The surface we are looking at belongs to a DUF1844 domain-containing protein from Myxococcota. The binder, an antibody Fv, covered a helical face where leucines lie among serines and acidic residues, along with a neighboring loop that carries methionine, prolines and more acidic side chains.

Here is the target: MAEQSVALGPVDFSTHVLSLASTALIAIGKMPAPDGEPHPVDLETGRHLIDVLGMLEVKTKGNLDEAESKLLGSLIYDLRVAFVDAQKTHGAT

And here is the starting design: VH: QVQLVQSGAEVKKPGSSVKVSCKASGFSFNDLSSHWVRQAPGQGLEWIGRIVLYNGKTNYNQKFKGRATITADKSTSTAYMELSSLRSEDTAVYYCARHSLINLLGLDYWGQGTLVTVSS VL: QIQLTQSPSSLSASVGDRVTITCSASSSLYFLYWYQQKPGKAPKAWIYYTSYLQSGVPSRFSGSGSGTDYTLTISSLQPEDFATYYCQQILSFPYTFGGGTKVEIK

Structure prediction before any mutation:
């Protein structure tokens, strides 16, 4: 059976950074995985995705509207807090 | 256009079952989870459960444990919620909703609702 | 299970009033969602990730909060804002909603 051919919705900056943030939260054990299975916590992947968001903040400076800029800053801040909490729970080496 | 279209209103006797359908159009069925939420007349919103569409995994609110069954048919892009052993307090509007776990938008698409009336 | 308590359960206000609705969680959250529902209609996504407006939501709406305490504010109430507002968490199963706050015309 053919799958529906329509896109998941419009691609925009806010949706993209939210998807990266979701993936980071899943990686550090702060959200359920989309498949419902337990996944090992992967702090290295979580750190990498937070760093990707930080890189995007630098590269997009001056090119985001107010809502986009505030969203990205909030996501980075909240993810860094969540990462520190995950380190305490799961012990980085 | 993205739409979730639900089956029509139902009137049921106590002790019977109801199965509500939710057909998705305008997006890929496999990339999402399908959620079910109900609202009794004059009351708030209550989450029933969800199915992850690509692997069939489910999670249920324990309140409905043993009575709710959520399924999906990928070939028709349709999710289903079946509620058994119906009683009068199950009278409600039943909604399906979409949630993508790969972003933080929450339940961003909702079906029109299906009224289920359990006559006592 | 994370319980969400909304306050007030209902309120009456005039066009132009500032309206504040609160949502208190039984345990700490990272973020919270808000939905608007008009009678006879499905809920609409309204505010995501605590403070960010869905597409088409007027700028008179704002959200704030952290930890266990969250708010939705309407800076100058308009006729189309008379509705019931629900908060929601998606941090853990079961997903839970607040009991709703009905905003009515005075």
């Amino acid at each position: 059976m053919a799958e529906q051919s329509v896109a998941l919705g419009p691609v925009d900056f806010s949706t993209h950074v939210l998807s990266l943030a979701s993936t980071a939260l899943i990686a550090i054990g702060k959200m359920p995985a989309p498949d419902g299975e337990p996944h090992p916590v992967d702090l290295e992947t979580g750190r990498h995705l937070i760093d990707v968001l930080g890189m995007l903040e630098v590269k997009t400076k001056g090119n985001l509207d107010e809502a986009e800029s505030k969203l990205l800053g909030s996501l980075i801040y909240d993810l860094r807090v969540a990462f520190v909490d995950a380190q305490k729970t799961h012990g980085a080496t | 256009q993205v739409q979730l279209v639900q089956s029509g209103a139902e009137v049921k006797k106590p002790g019977s079952s109801v199965k509500v359908s939710c057909k998705a159009s305008g997006f890929s069925f496999n990339d999402l989870s399908s959620h079910w939420v109900r609202q009794a007349p004059g009351q708030g919103l209550e989450w029933i459960g969800r199915i992850v569409l690509y692997n069939g995994k489910t999670n249920y609110n324990q309140k409905f444990k043993g009575r709710a069954t959520i399924t999906a048919d990928k070939s028709t892009s349709t999710a289903y919620m079946e509620l058994s052993s119906l009683r009068s307090e199950d009278t409600a509007v039943y909604y399906c909703a979409r949630h993508s776990l790969i972003n933080l938008l929450g339940l961003d698409y909702w079906g029109q609702g299906t009224l289920v009336t359990v006559s006592s | 299970q994370i319980q969400l308590t909304q306050s007030p359960s209902s309120l009456s206000a005039s066009v132009g009033d500032r309206v504040t609705i609160t949502c208190s969680a039984s345990s700490s959250l990272y973020f919270l969602y808000w939905y608007q529902q008009k009678p006879g209609k499905a809920p609409k996504a309204w505010i995501y990730y605590t403070s960010y407006l869905q597409s088409g939501v007027p700028s008179r709406f704002s959200g704030s909060g952290s930890g266990t305490d969250y708010t939705l504010t309407i800076s100058s109430l308009q006729p189309e804002d008379f509705a019931t507002y629900y908060c929601q968490q998606i941090l853990s199963f079961p997903y839970t909603f607040g009991g709703g706050t009905k905003v009515e015309i005075k």

Every structure and every change in binding came from computation, and none was measured at the bench. I will label binder residues heavy or light, numbered sequentially along each chain; residues without that label are the target's.

## Heavy position 27

We began with F to L at position 27 in heavy CDR1, and predicted binding was unchanged. The phenylalanine had only grazed V6, and the leucine similarly brushed E3 and Q4. A few light-chain contacts shifted without net benefit, so the starting design stayed.

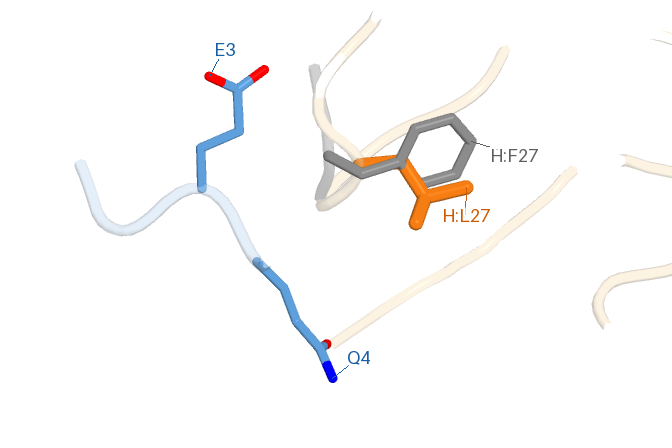
Heavy F to L at position 27 is shown near E3 and Q4, with the old side chain gray, the new one orange and target residues blue. These views use one predicted model apiece and draw its polar contacts as dashes; the text follows the consensus of the predictions, so the two can differ.

## Heavy position 31

In the same loop, D to Y at position 31 was predicted to impair binding. The aspartate had made no consistent contact, and the tyrosine variant could not be placed reliably on the target. The contacts left this loss unexplained.

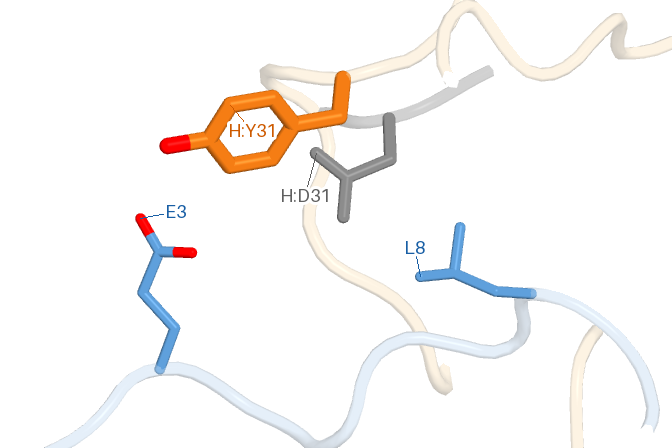
Heavy D to Y at position 31 is shown with target E3 and L8.

## Light position 30

The calculation disfavored Y to N at position 30 in light CDR1. The tyrosine had hydrogen-bonded to K30 and rested against K30 and A82; with asparagine, the binding arrangement became uncertain. Asparagine can also form hydrogen bonds, so the ring's reach and broad surface were probably what it lacked.

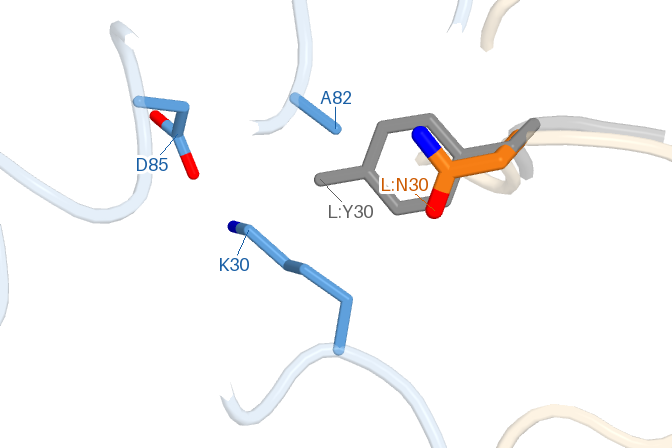
Light Y to N at position 30 appears with target K30, A82 and D85.

## Heavy position 98

At the base of heavy CDR3, R to V at position 98 left predicted binding about the same. Neither residue touched the target consistently, which may be why the positive charge was dispensable.

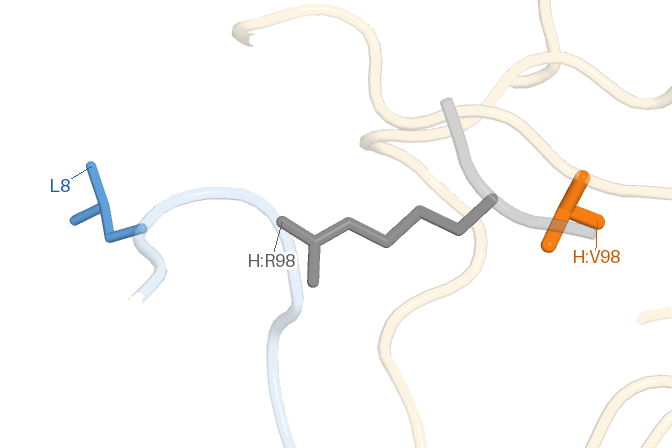
Heavy R to V at position 98 appears with target L8.

## Heavy position 27 again

Next came F to G at heavy position 27, which was neutral in the calculation. Removing the side chain gave up only a glancing touch on V6. Together with the leucine variant, this suggested that the interface asked little of this position.

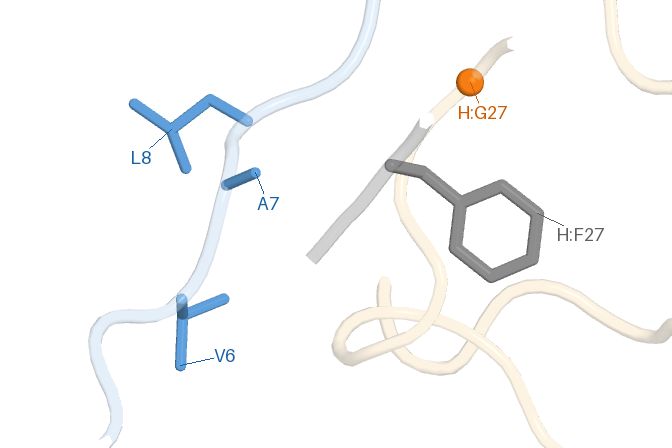
Heavy F to G at position 27 is drawn with target V6, A7 and L8.

## Heavy position 57

With K to L at position 57 in heavy CDR2, predicted binding held steady. The lysine had lain against D35 and E37, forming a salt bridge with the latter. Leucine still touched E37 but could not pair with its charge. Exposed salt bridges often contribute little because water competes for both partners, and that may have applied here.

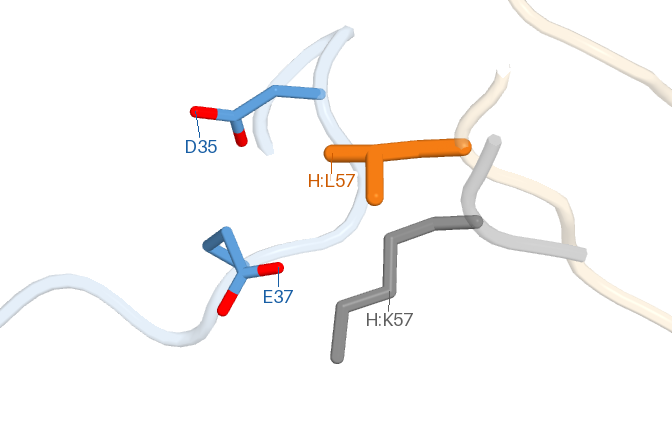
Heavy K to L at position 57 is drawn with target D35 and E37.

## Light position 48

In the light framework, Y to D at position 48 was predicted to improve binding. The tyrosine had leaned on L18, whereas the small, charged aspartate found no regular partner, so the contacts did not account for the gain. This variant replaced the starting design as the best design so far.

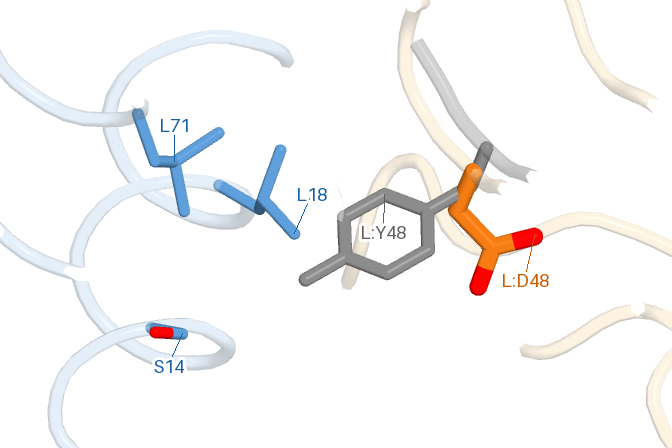
Light Y to D at position 48 is shown with target S14, L18 and L71.

## Heavy position 101

On that background, L to V at position 101 in heavy CDR3 made no appreciable difference to predicted binding. Leucine had touched P34, while valine touched L8. One nonpolar contact apparently stood in for another, and the mutation was not kept.

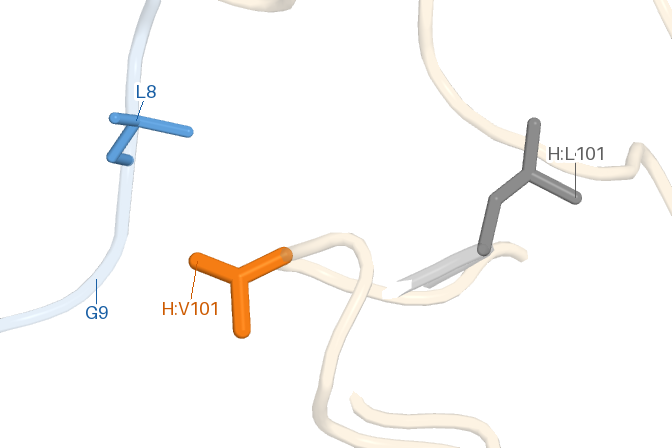
Heavy L to V at position 101 appears with target L8 and G9.

## Heavy position 104

Predicted binding was reduced by L to T at position 104 in heavy CDR3. Leucine had reached S22 on the helix and M31 in the loop, and threonine held neither. Being shorter and more polar, it was probably a poor match for the greasy methionine side chain. A new contact between light F31 and L75 did not compensate.

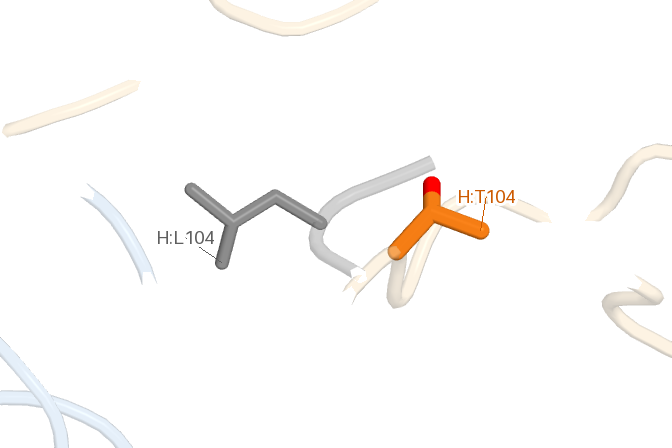
Heavy L to T at position 104 is shown with no target residue near enough to draw.

## Light position 91

The calculation was indifferent to L to I at position 91 in light CDR3. Both isomers merely skimmed K30, M31 and P32, so moving the side chain's branch point presumably disturbed little.

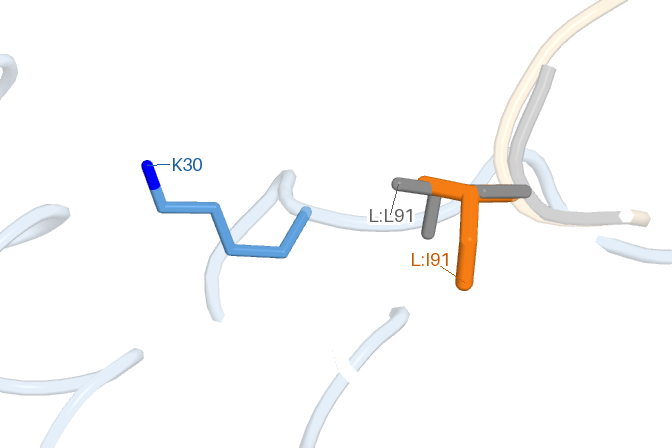
Light L to I at position 91 is drawn with target K30.

## Heavy position 105

Back in heavy CDR3, L to V at position 105 left predicted binding unchanged. Leucine had been just within reach of T15 and L18, and the shorter valine lost those marginal contacts at no evident cost. Leucine stayed.

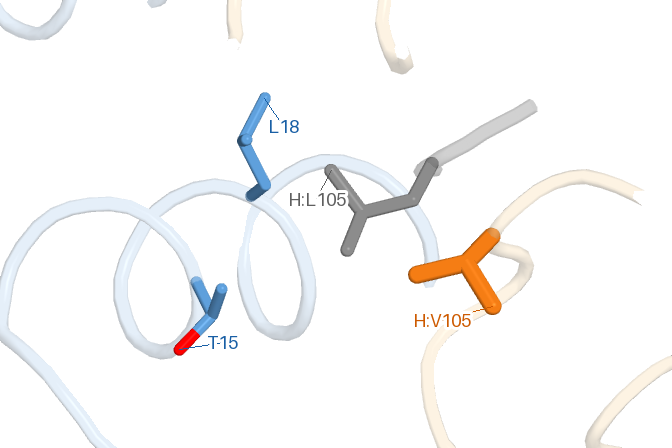
Heavy L to V at position 105 appears with target T15 and L18.

## Heavy position 32

The calculation favored L to F at position 32 in heavy CDR1. Leucine had lacked a stable contact, but phenylalanine settled against A7, near the target's N terminus. The larger ring plausibly bridged a gap and buried some nonpolar surface. It joined light D48 in the best design so far.

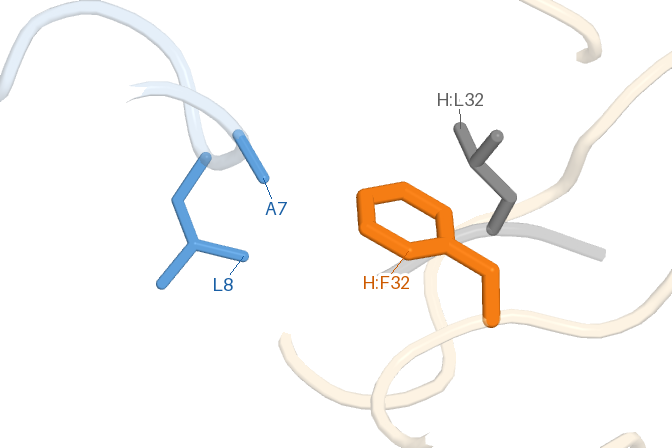
Heavy L to F at position 32 is shown with target A7 and L8.

## Heavy position 52

In heavy CDR2, V to R at position 52 was predicted to impair binding severely. Valine had sat against D35, and with arginine no dependable pose emerged. You might expect a positive charge to suit an aspartate, but a likely reading is that the long side chain had no room.

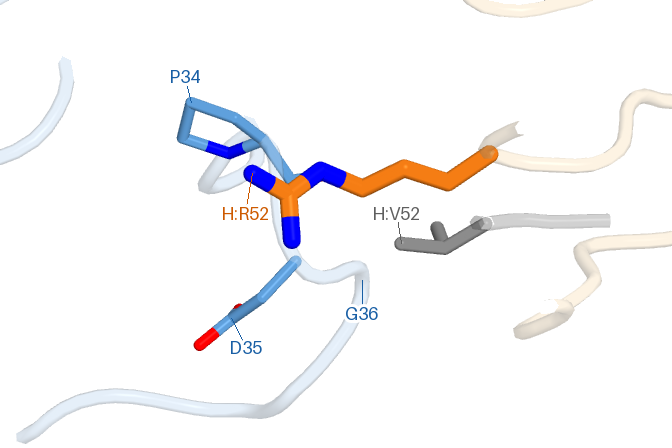
Heavy V to R at position 52 is drawn with target P34, D35 and G36.

## Heavy position 103

With N to P at position 103 in heavy CDR3, predicted binding was greatly improved. Asparagine had hardly reached S19, whereas proline nestled against S22, I26 and M31. Its nonpolar ring probably suited this largely hydrophobic patch, and its restricted backbone may have steadied the loop.

The surroundings shifted too. Heavy I102 gained contacts with T15 and L18, and heavy R50 moved its hydrogen bond from the backbone of P34 to that of A33. Hydrogen bonds from heavy Y54 to D35 and heavy N55 to E37 were lost, apparently an affordable price. The mutation was carried forward.

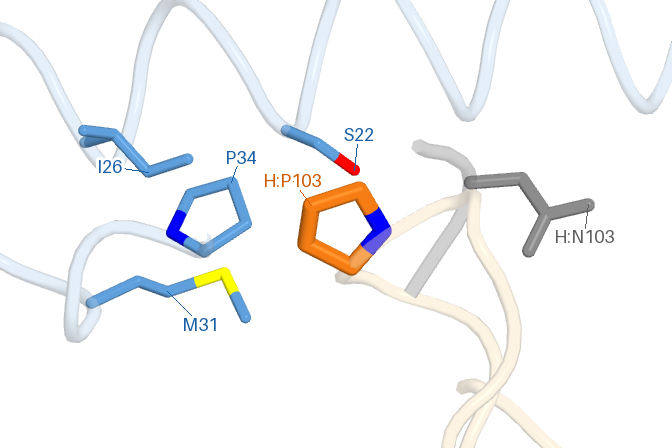
Heavy N to P at position 103 appears with target S22, I26, M31 and P34.

## Light position 30 again

Y to V at light position 30 sharply reduced predicted binding. By now the tyrosine lay across K30, V81, A82 and D85, with a hydrogen bond to D85. Valine kept K30 and A82 and added L25, but lost V81 and D85. Elsewhere, light Y49 let go of L75 and D78, and heavy L105 of L18. As with asparagine, a short side chain seemed unable to replace a ring tipped with a hydroxyl.

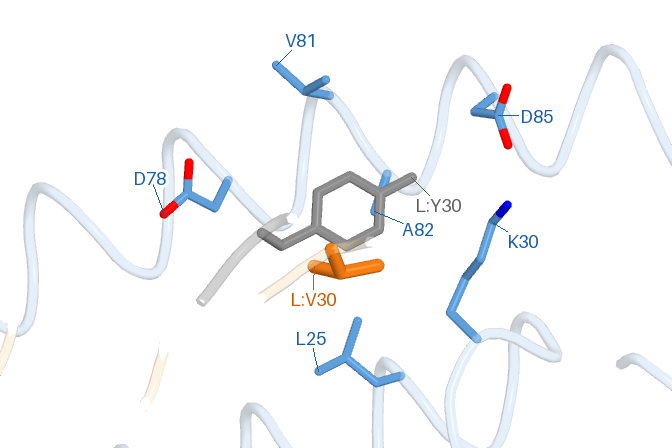
Light Y to V at position 30 is shown with target L25, K30, D78, V81, A82 and D85.

## Heavy position 104 again

L to N at heavy position 104 was strongly disfavored by the calculation. In the best design so far, this leucine sat among L18, A21, S22, L25 and M31, and its backbone hydrogen-bonded to S22. Asparagine retained only M31, and other contacts of heavy CDR2 and CDR3 rearranged. Burying an amide among nonpolar groups is costly, so this result, like the threonine one, pointed to a need for hydrophobic bulk.

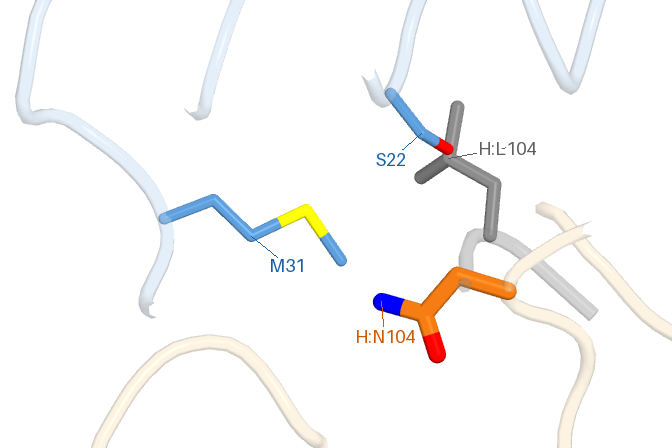
Heavy L to N at position 104 is drawn with target S22 and M31.

## Light position 52

Predicted binding stayed level after Y to W at position 52 in light CDR2. Tyrosine had covered S14, L18 and L71. Tryptophan kept S14 and L71, while heavy R50 lost its hydrogen bond to A33. Either aromatic ring seemed adequate, and tyrosine remained.

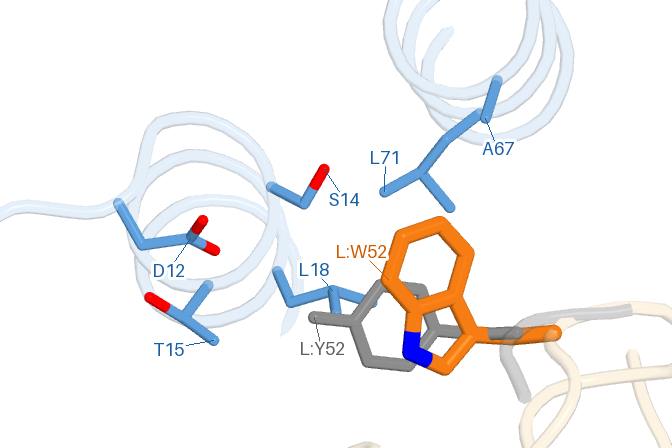
Light Y to W at position 52 appears with target residues including S14, L18 and L71.

## The design and its target

The best design overall combined Y to D at light position 48, L to F at heavy position 32 and N to P at heavy position 103. Its predicted binding was greatly improved over the start, and its interface was modelled with confidence.

Here is its sequence: VH: QVQLVQSGAEVKKPGSSVKVSCKASGFSFNDFSSHWVRQAPGQGLEWIGRIVLYNGKTNYNQKFKGRATITADKSTSTAYMELSSLRSEDTAVYYCARHSLIPLLGLDYWGQGTLVTVSS VL: QIQLTQSPSSLSASVGDRVTITCSASSSLYFLYWYQQKPGKAPKAWIDYTSYLQSGVPSRFSGSGSGTDYTLTISSLQPEDFATYYCQQILSFPYTFGGGTKVEIK

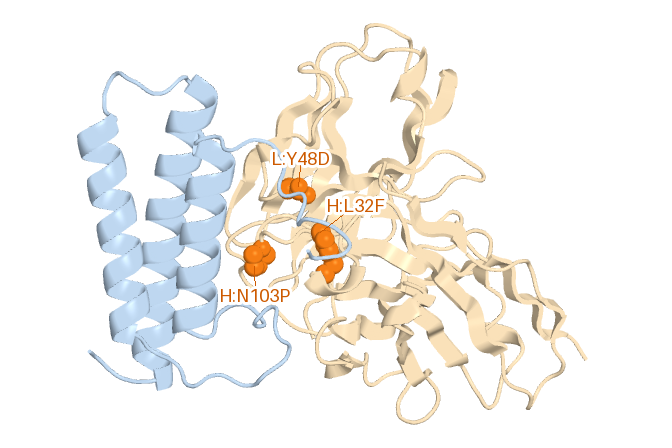
The whole complex shows the target in pale blue, the binder in pale orange and the mutated side chains as orange spheres.

So what did this target want? The predictions favored nonpolar side chains in heavy CDR3 against the patch around L18, L25, I26 and M31, especially proline at heavy 103 and leucine at heavy 104. They also favored tyrosine at light 30, spanning K30 to D85, and valine over arginine at heavy 52, beside D35. Light F31, Y49, Y52 and F93 supplied further aromatic contacts, though only light Y52 was varied. Phenylalanine was preferred at heavy 32, as was aspartate at light 48, the latter for no visible reason.

The calculations cared little about glancing contacts or the salt bridge from heavy K57. They argued against polar replacements at heavy 104, short side chains at light 30, arginine at heavy 52 and tyrosine at heavy 31.